Scientist: What surface does this nanobody cover on its target, a DUF1795 domain-containing protein?

The target sequence: MNKYLITLLISLASFSVWADNCEQRKLSFGELPFEQSDGLVVIIGPYQFNLPGAPIALVAFDGIMAAYPEKKYVSYQLIPNDSVAAALSQFTTKKLSSADLDRYLYGLYSVESLNEADQALVRAMRSDMQLDCRARLTSFTVGSGVQAIFQEATPTDPEHRILLFANDSTYLISVRGDKEMALNVLQTIALKQQ

The starting nanobody: QVQLQESGGGLVQAGGSLRLSCAVSGSVSFVLVMGWYRQAPGKQREFVASITTDGVTNYRDSVKGRFTISRDNAKNTVYLQMNSLKPEDTAVYYCNALIREEGELYEYTNYWGQGTQVTVSS

The predicted pose of the binder on its target:
């Protein structure tokens, strides 16, 4: 074993103790042109989007998953956080709605307006959900007028995520594929037609 | 199965001390916050103290300076050091934790211990 690798492993163990202060990065902002595609239209809450191309399978399991070659996929779901917001109210002095909680977690709301205990809870949840310094989050405005939070995939978390916030609900579109595939899905998002 | 196991309750004279412990076991991915509540006969359950993963504490005003909450994240265990005990501290003390189980991505669940009796005689 190379002695440089042994030294590096010892340093990593010591360094991991000191990495507890991994703070969420400031939210970046971007714009994308709206470009509807020929793919299947999917409805998610008050929104719609297009699936890329021709999927090789569609799986209905607590949402829809469209599978593509090379283990790529697009899926969507409602984030179930009503019980979490209610449970947090037992440990805080401020009653947070589920919508407010998600906006704090993804950096749309500043935690500095919260008391110290509530800030600590939000930061602990961010750390558990890998929304701390490990996350790259961008707020995109799509030309259709929709604002979404884009969370980039990482080597240890290979899904790109698109977050949409409406009233008291958070909707999630997950894309396993390259970043261009995820941004192409994001560009098709609009309010659903009536 | 997530379980909370309390220990350390008992009978003590006023001015005395007790140390409560509560260990979390089972299929746990993350313990977001741990804390203690208490309930005296005929009264509503009331908040005593809480501690986050980062060690940020919160206390009921009537116990500040007398009680100290701490946690051992490696053991998923919370402690309540109760000093200068008064007869009005007599209650059943419940451990509480907000936990994300293994296999859950976004959901946290409240878990409660069975409670441990603390009795402070005058």
């Amino acid at each position: 074993m190379n002695k440089y690798l042994i030294t590096l492993l010892i340093s990593l163990a010591s360094f991991s103790v000191w990495a507890d202060n991994c703070e969420q990065r400031k939210l970046s902002f971007g714009e994308l042109p709206f470009e509807q595609s020929d793919g299947l239209v999917v409805i998610i809450g008050p929104y719609q989007f297009n699936l890329p191309g021709a999927p090789i399978a569609l799986v209905a399991f607590d949402g829809i998953m469209a599978a593509y070659p090379e283990k790529k996929y697009v899926s969507y779901q409602l984030i179930p956080n009503d019980s979490v917001a209610a449970a947090l109210s037992q440990f805080t002095t401020k009653k947070l709605s589920s919508a407010d909680l998600d906006r704090y977690l993804y950096g749309l709301y500043s935690v500095e307006s919260l008391n110290e205990a509530d800030q600590a809870l939000v930061r602990a949840m961010r750390s558990d959900m890998q929304l701390d310094c490990r996350a790259r989050l961008t707020s995109f405005t799509v030309g259709s007028g929709v604002q979404a939070i884009f969370q980039e995939a990482t080597p240890t978390d290979p899904e790109h995520r698109i977050l949409l916030f409406a009233n008291d609900s958070t909707y999630l579109i997950s894309v396993r594929g390259d970043k261009e595939m995820a941004l192409n899905v994001l560009q098709t998002i609009a309010l659903k037609q009536q | 199965q997530v379980q909370l196991q309390e220990s350390g309750g008992g009978l003590v004279q006023a001015g005395g001390s007790l140390r409560l412990s509560c260990a979390v076991s089972g299929s746990v991915s993350f313990v977001l916050v741990m804390g203690w509540y208490r309930q005296a006969p005929g009264k509503q359950r009331e908040f005593v103290a809480s501690i986050t993963t980062d060690g940020v504490t919160n206390y009921r005003d009537s116990v500040k300076g007398r009680f100290t909450i701490s946690r051992d994240n490696a053991k998923n265990t919370v402690y309540l050091q109760m000093n200068s005990l008064k007869p009005e501290d007599t209650a059943v003390y419940y451990c509480n934790a907000l936990i994300r189980e293994e296999g859950e991505l976004y959901e946290y669940t409240n878990y409660w211990g069975q409670g441990t009796q603390v009795t402070v005689s005058s």

Colleague: A largely helical face, where the target's greasy V84, L88, F91, L121, M125 and M129 lie alongside polar Q90 and acidic D128. Numbering runs sequentially along each chain, without an antibody scheme. All structures and effects here come from comparing computed models, and none is measured.

Scientist: In the binder, S50 in CDR2 grazes target F91, and Y106 in CDR3 rests against target M129. S50I with Y106I: good idea or bad idea for binding?

Colleague: Neither, really. Predicted binding holds steady, so the start remains the running best. The pose shifts, with I50 against target F91, I106 still on M129, and binder V56 reaching target A117. The changes could be neutral or could cancel out.

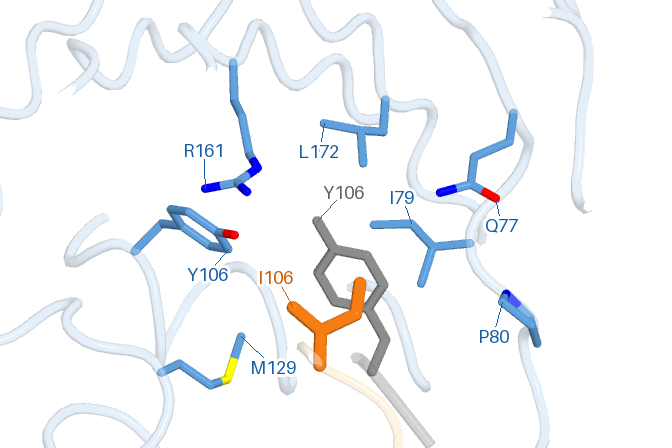
Binder Y106I, old side chain gray and new orange, with target residues including I79, M129 and R161 in blue. Dashes in these pictures mark polar contacts in a single prediction; some don't hold up in repeat predictions, and the text doesn't count them.

Scientist: Binder L32 in CDR1 touches target L121, A124 and M125. Is L32I likely to make the binder stickier?

Colleague: No, likely unchanged, and leucine stays. Isoleucine keeps only M125, which suggests some slack in this hydrophobic contact.

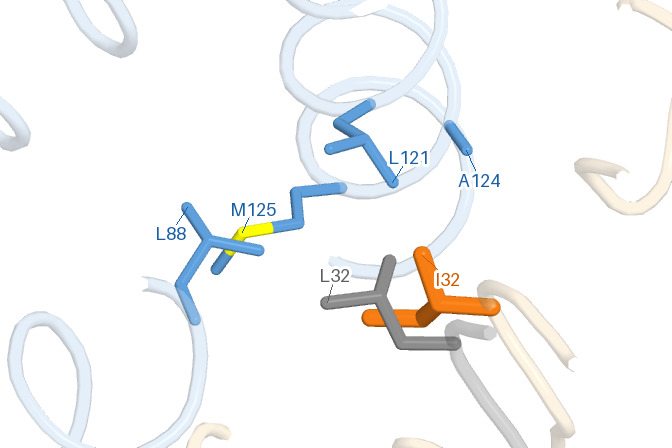
Binder L32I beside target L88, L121, A124 and M125.

Scientist: Binder R100 in CDR3 forms a salt bridge with target D128. Is the R100L mutant worse at binding than the running best?

Colleague: Yes, it is predicted to be far worse, so arginine stays. The mutant cannot be placed reliably on the target. Leucine cannot pair with a carboxylate, so losing the bridge is the likely cause.

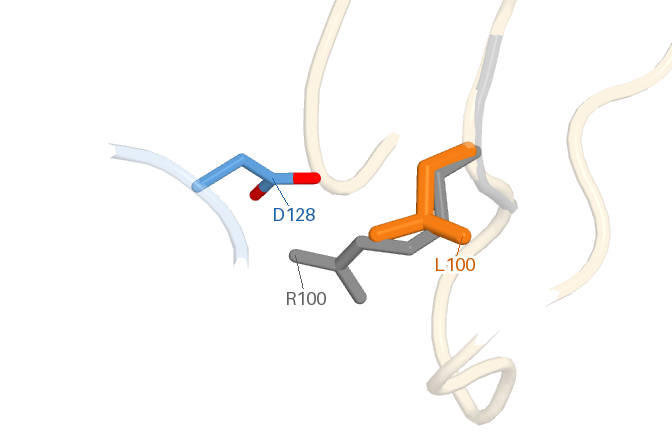
Binder R100L, laid onto the earlier design's pose, with target D128.

Scientist: Binder N96 in CDR3 lies against target F91. Is N96R expected to keep, gain or lose binding?

Colleague: Likely to keep it, and the change is not adopted. Arginine meets target A87 instead, and binder Y108 gains a backbone hydrogen bond with target S83. But binder Y37 loses its bond to the target's Q90 backbone, and binder L98 leaves target L88. Gains and losses may balance.

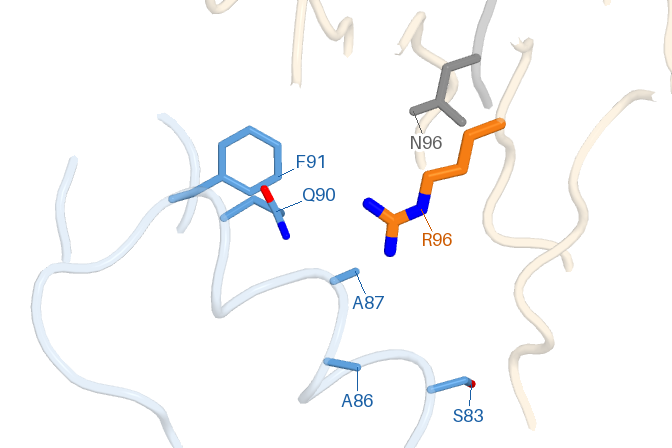
Binder N96R near target S83, A87, Q90 and F91.

Scientist: Binder L98 in CDR3 sits against target A87 and L88. Does L98R reduce the binder's hold?

Colleague: Yes, the predicted hold is reduced, so leucine stays. No dependable pose emerges, but a charge is probably costly to bury against those nonpolar side chains.

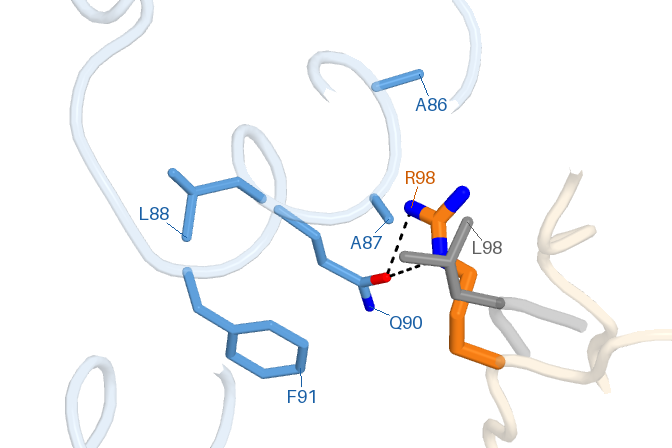
Binder L98R with target A87, L88 and F91.

Scientist: Binder L105 in CDR3 has no consistent contact with the target. Would the L105K mutant bind better or worse than the running best?

Colleague: Better, by prediction, and it becomes the running best. Lysine forms a salt bridge with target D157, despite the target's positive R161 nearby. Binder Y106 trades its contact with target M129 for a hydrogen bond to R161. Binder Y37 and V56 gain contacts with target Q90 and A117 respectively, while binder T52 leaves target A120. The new charge pair plausibly outweighs the repulsion.

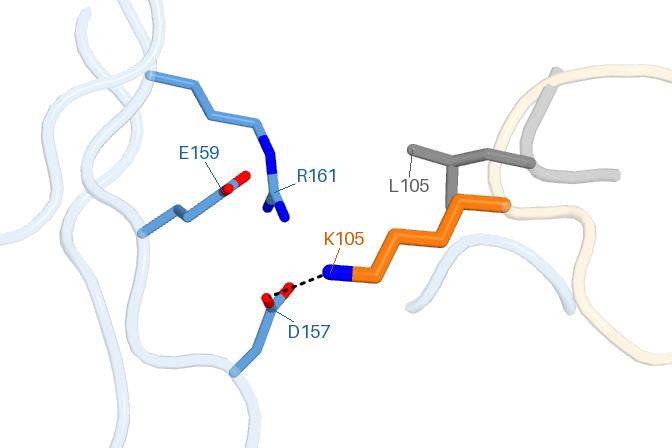
Binder L105K with target D157, E159 and R161.

Scientist: Binder N96 still touches target F91. N96H: good idea or bad idea?

Colleague: Neither; modelled binding holds steady, and asparagine stays. Histidine finds no lasting contact. Binder K105 gains a bridge to target E159, while binder V33 and V56 lose target F91 and A117. With arginine also tolerated, position 96 seems to contribute little.

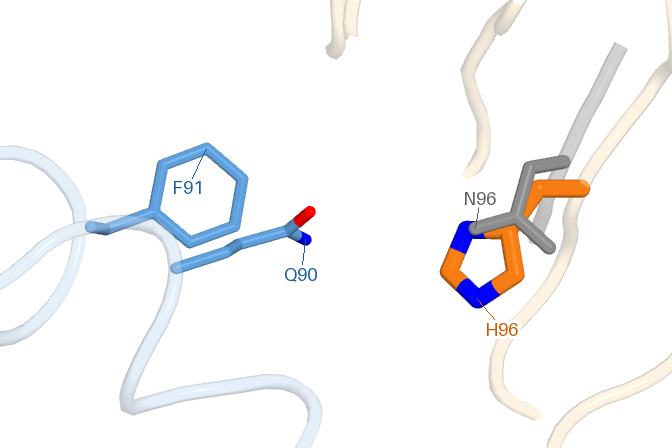
Binder N96H beside target Q90 and F91.

Scientist: Binder N110 in CDR3 touches target A87 and hydrogen-bonds to Q90. Is N110S likely to make the binder stickier?

Colleague: No, likely unchanged, so it is set aside. Serine only brushes A87. The lost hydrogen bond may be worth little because water can satisfy the same groups.

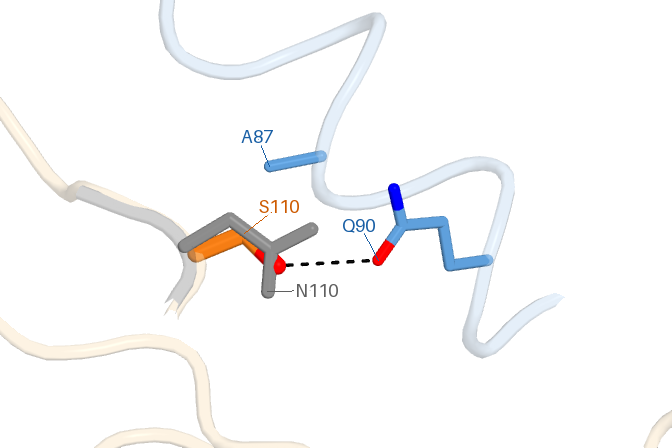
Binder N110S beside target A87 and Q90.

Scientist: Binder F30 in CDR1 leans on target D128. Is the F30R mutant worse at binding than the running best?

Colleague: Yes, far worse in the prediction, and it is dropped. Arginine looks like a natural partner for aspartate, yet there is no trustworthy pose to explain the result. Perhaps it competes with binder R100, which already pairs with D128.

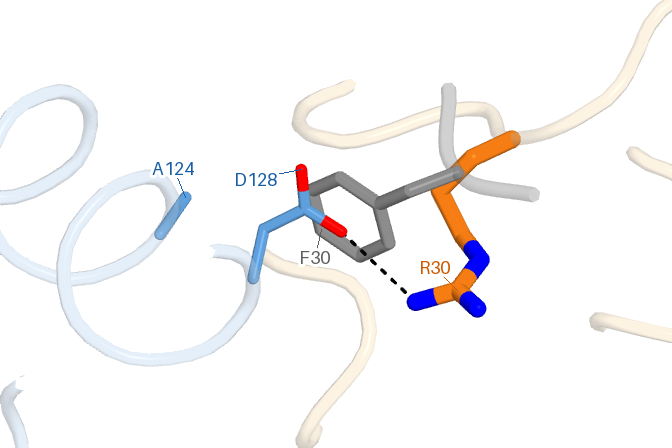
Binder F30R with target A124 and D128.

Scientist: Binder T53 in CDR2 skims target A124, and binder K105 bridges to target D157. Is T53I with K105P expected to keep, gain or lose binding?

Colleague: Likely to lose it, so neither is kept. I53 still only skims A124, and proline makes no stable contact. I suspect the missing salt bridge, or proline constraining the loop, though the two changes are not separated.

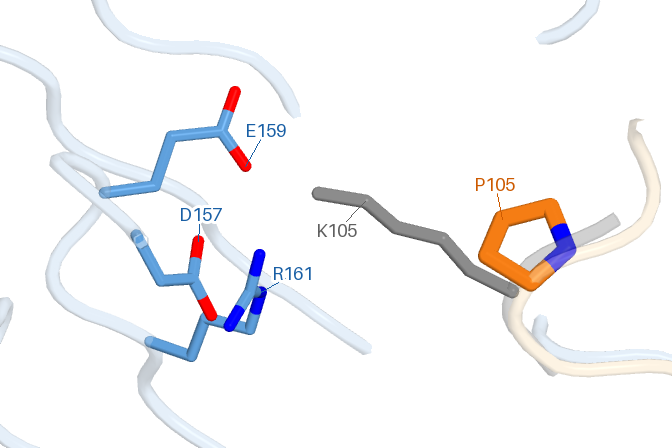
Binder K105P with target D157, E159 and R161.

Scientist: Binder S50 now contacts target F91, while binder N110 meets target A87 and bonds to Q90. Does S50W with N110L reduce the binder's hold?

Colleague: No, the predicted hold becomes firmer, and both join the running best. Tryptophan spans target F91, A117 and L121 and hydrogen-bonds to the F91 backbone, while leucine lies against Q90 and F91. Binder T52, L98 and Y106 pick up target A120, F91 and M129 respectively, though binder V56 and Y106 lose packing against target A117 and R161. Fuller burial of F91 may be the reason, but neither change can take sole credit.

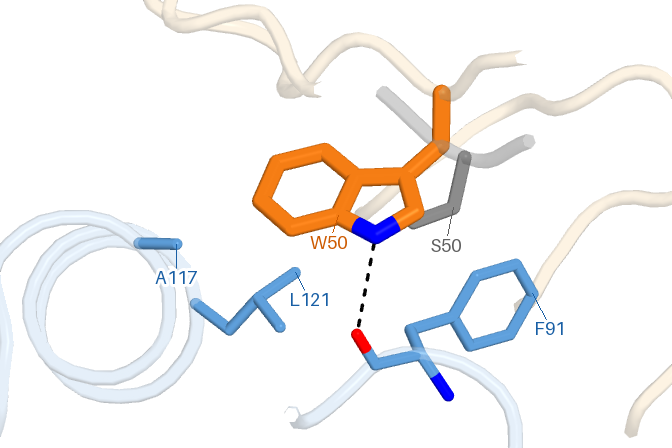
Binder S50W with target F91, A117 and L121.

Scientist: Binder F30 rests on target D128, and binder L98 on target A87, L88 and F91. Would F30W with L98W bind better or worse than the running best?

Colleague: Far worse, as modelled, and both are discarded. W30 keeps D128, and W98 adds target V84 and M125. Binder L32 and L110 also gain contacts, but binder W50, T52 and Y108 lose target L121, A120 and V84 respectively. The bulky rings may displace their neighbours, so touching more need not mean fitting better.

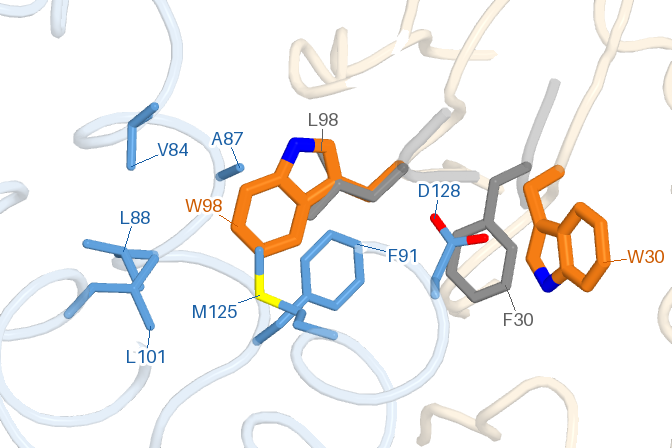
Binder L98W and F30W with target V84, L88, F91, M125 and D128.

Scientist: Binder F30 lies on target D128, and E107 in the binder's CDR3 grazes target P80, S83 and V84. F30I with E107L: good idea or bad idea?

Colleague: Good idea: predicted affinity rises, and this becomes the running best. Both new residues keep the old contacts, and binder T52 moves from target A120 to A124, so contacts hardly explain the gain. Removing a charge beside a mostly nonpolar patch might help, but either change could be responsible.

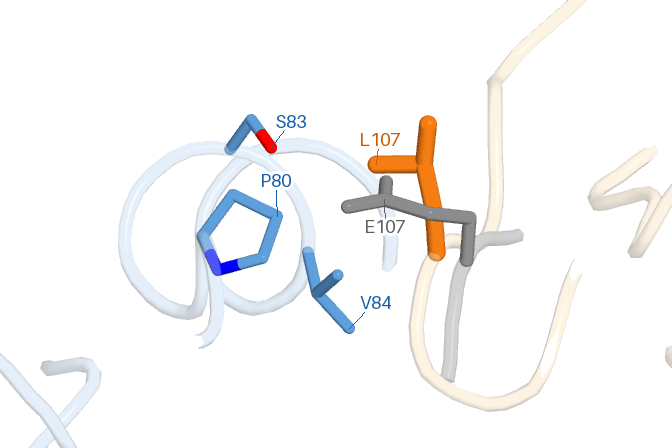
Binder E107L near target P80, S83 and V84.

Scientist: Binder L107 brushes that same patch. Its CDR3 neighbour Y108 contacts target V84, M125, D128 and M129, and hydrogen-bonds to D128. Is L107I with Y108V likely to make the binder stickier?

Colleague: No, likely much less sticky, so neither is kept. I107 just grazes target S83, and V108 retains only V84. Binder I30 loses target D128, and binder Y106 loses target I79 and M129. Valine probably lacks the reach to replace tyrosine's ring and hydroxyl, although L107I may contribute.

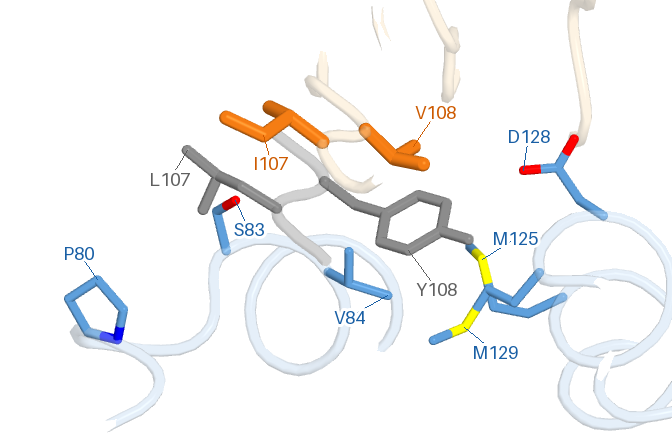
Binder Y108V and L107I with target S83, V84, M125, D128 and M129.

Scientist: Binder K105 pairs with target D157 near R161, and binder Y108 has the contacts just described. Is the K105R and Y108A mutant worse at binding than the running best?

Colleague: Yes, it is computed to be far worse, and it is dropped. Arginine keeps the D157 bridge, bonds to the target's M129 backbone and lies against the like-charged R161. Alanine has no regular contact, binder Y37 loses a hydrogen bond to target Q90, and binder T52 leaves target A124. Both mutants lacking Y108 fare badly, which implicates the tyrosine without isolating it.

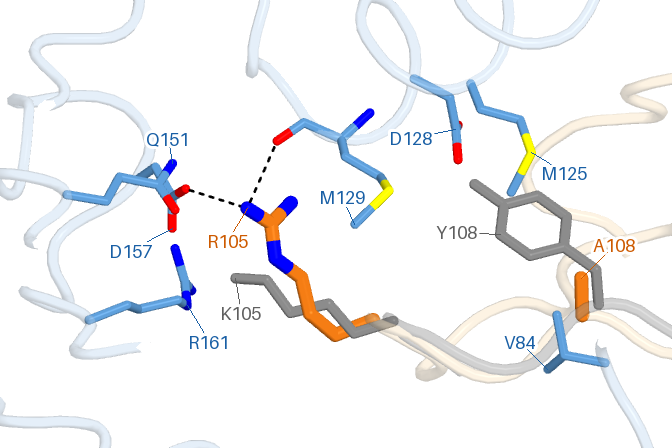
Binder Y108A and K105R with target V84, M125, D128, M129, D157 and R161.

Scientist: Which design comes out best overall?

Colleague: The one carrying F30I, S50W, L105K, E107L and N110L. It is predicted to bind far better than the start, with a confidently modelled interface.

Its sequence: QVQLQESGGGLVQAGGSLRLSCAVSGSVSIVLVMGWYRQAPGKQREFVAWITTDGVTNYRDSVKGRFTISRDNAKNTVYLQMNSLKPEDTAVYYCNALIREEGEKYLYTLYWGQGTQVTVSS

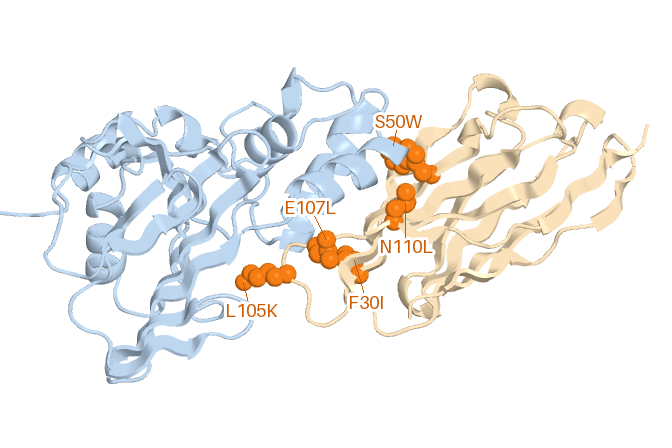
The final complex, target pale blue and binder pale orange, with side chains that differ from the start as orange spheres.

Scientist: So what does this target want from a binder?

Colleague: The predictions favor hydrophobic cover around target F91, supplied by binder V33, L98 and the jointly introduced W50 and L110, with framework Y37 hydrogen-bonding to target Q90. At target D128, they favor a positive binder R100 and a tyrosine at 108, whose ring also covers the target's methionines. Lysine at binder 105 adds a salt bridge to target D157, and aliphatic residues at binder 30 and 107 are favored as a pair.

Binder positions 32 and 96 tolerate the changes tried. The predictions argue against removing either salt bridge, shrinking binder Y108, placing arginine at binder 30 or 98, or putting tryptophan at both.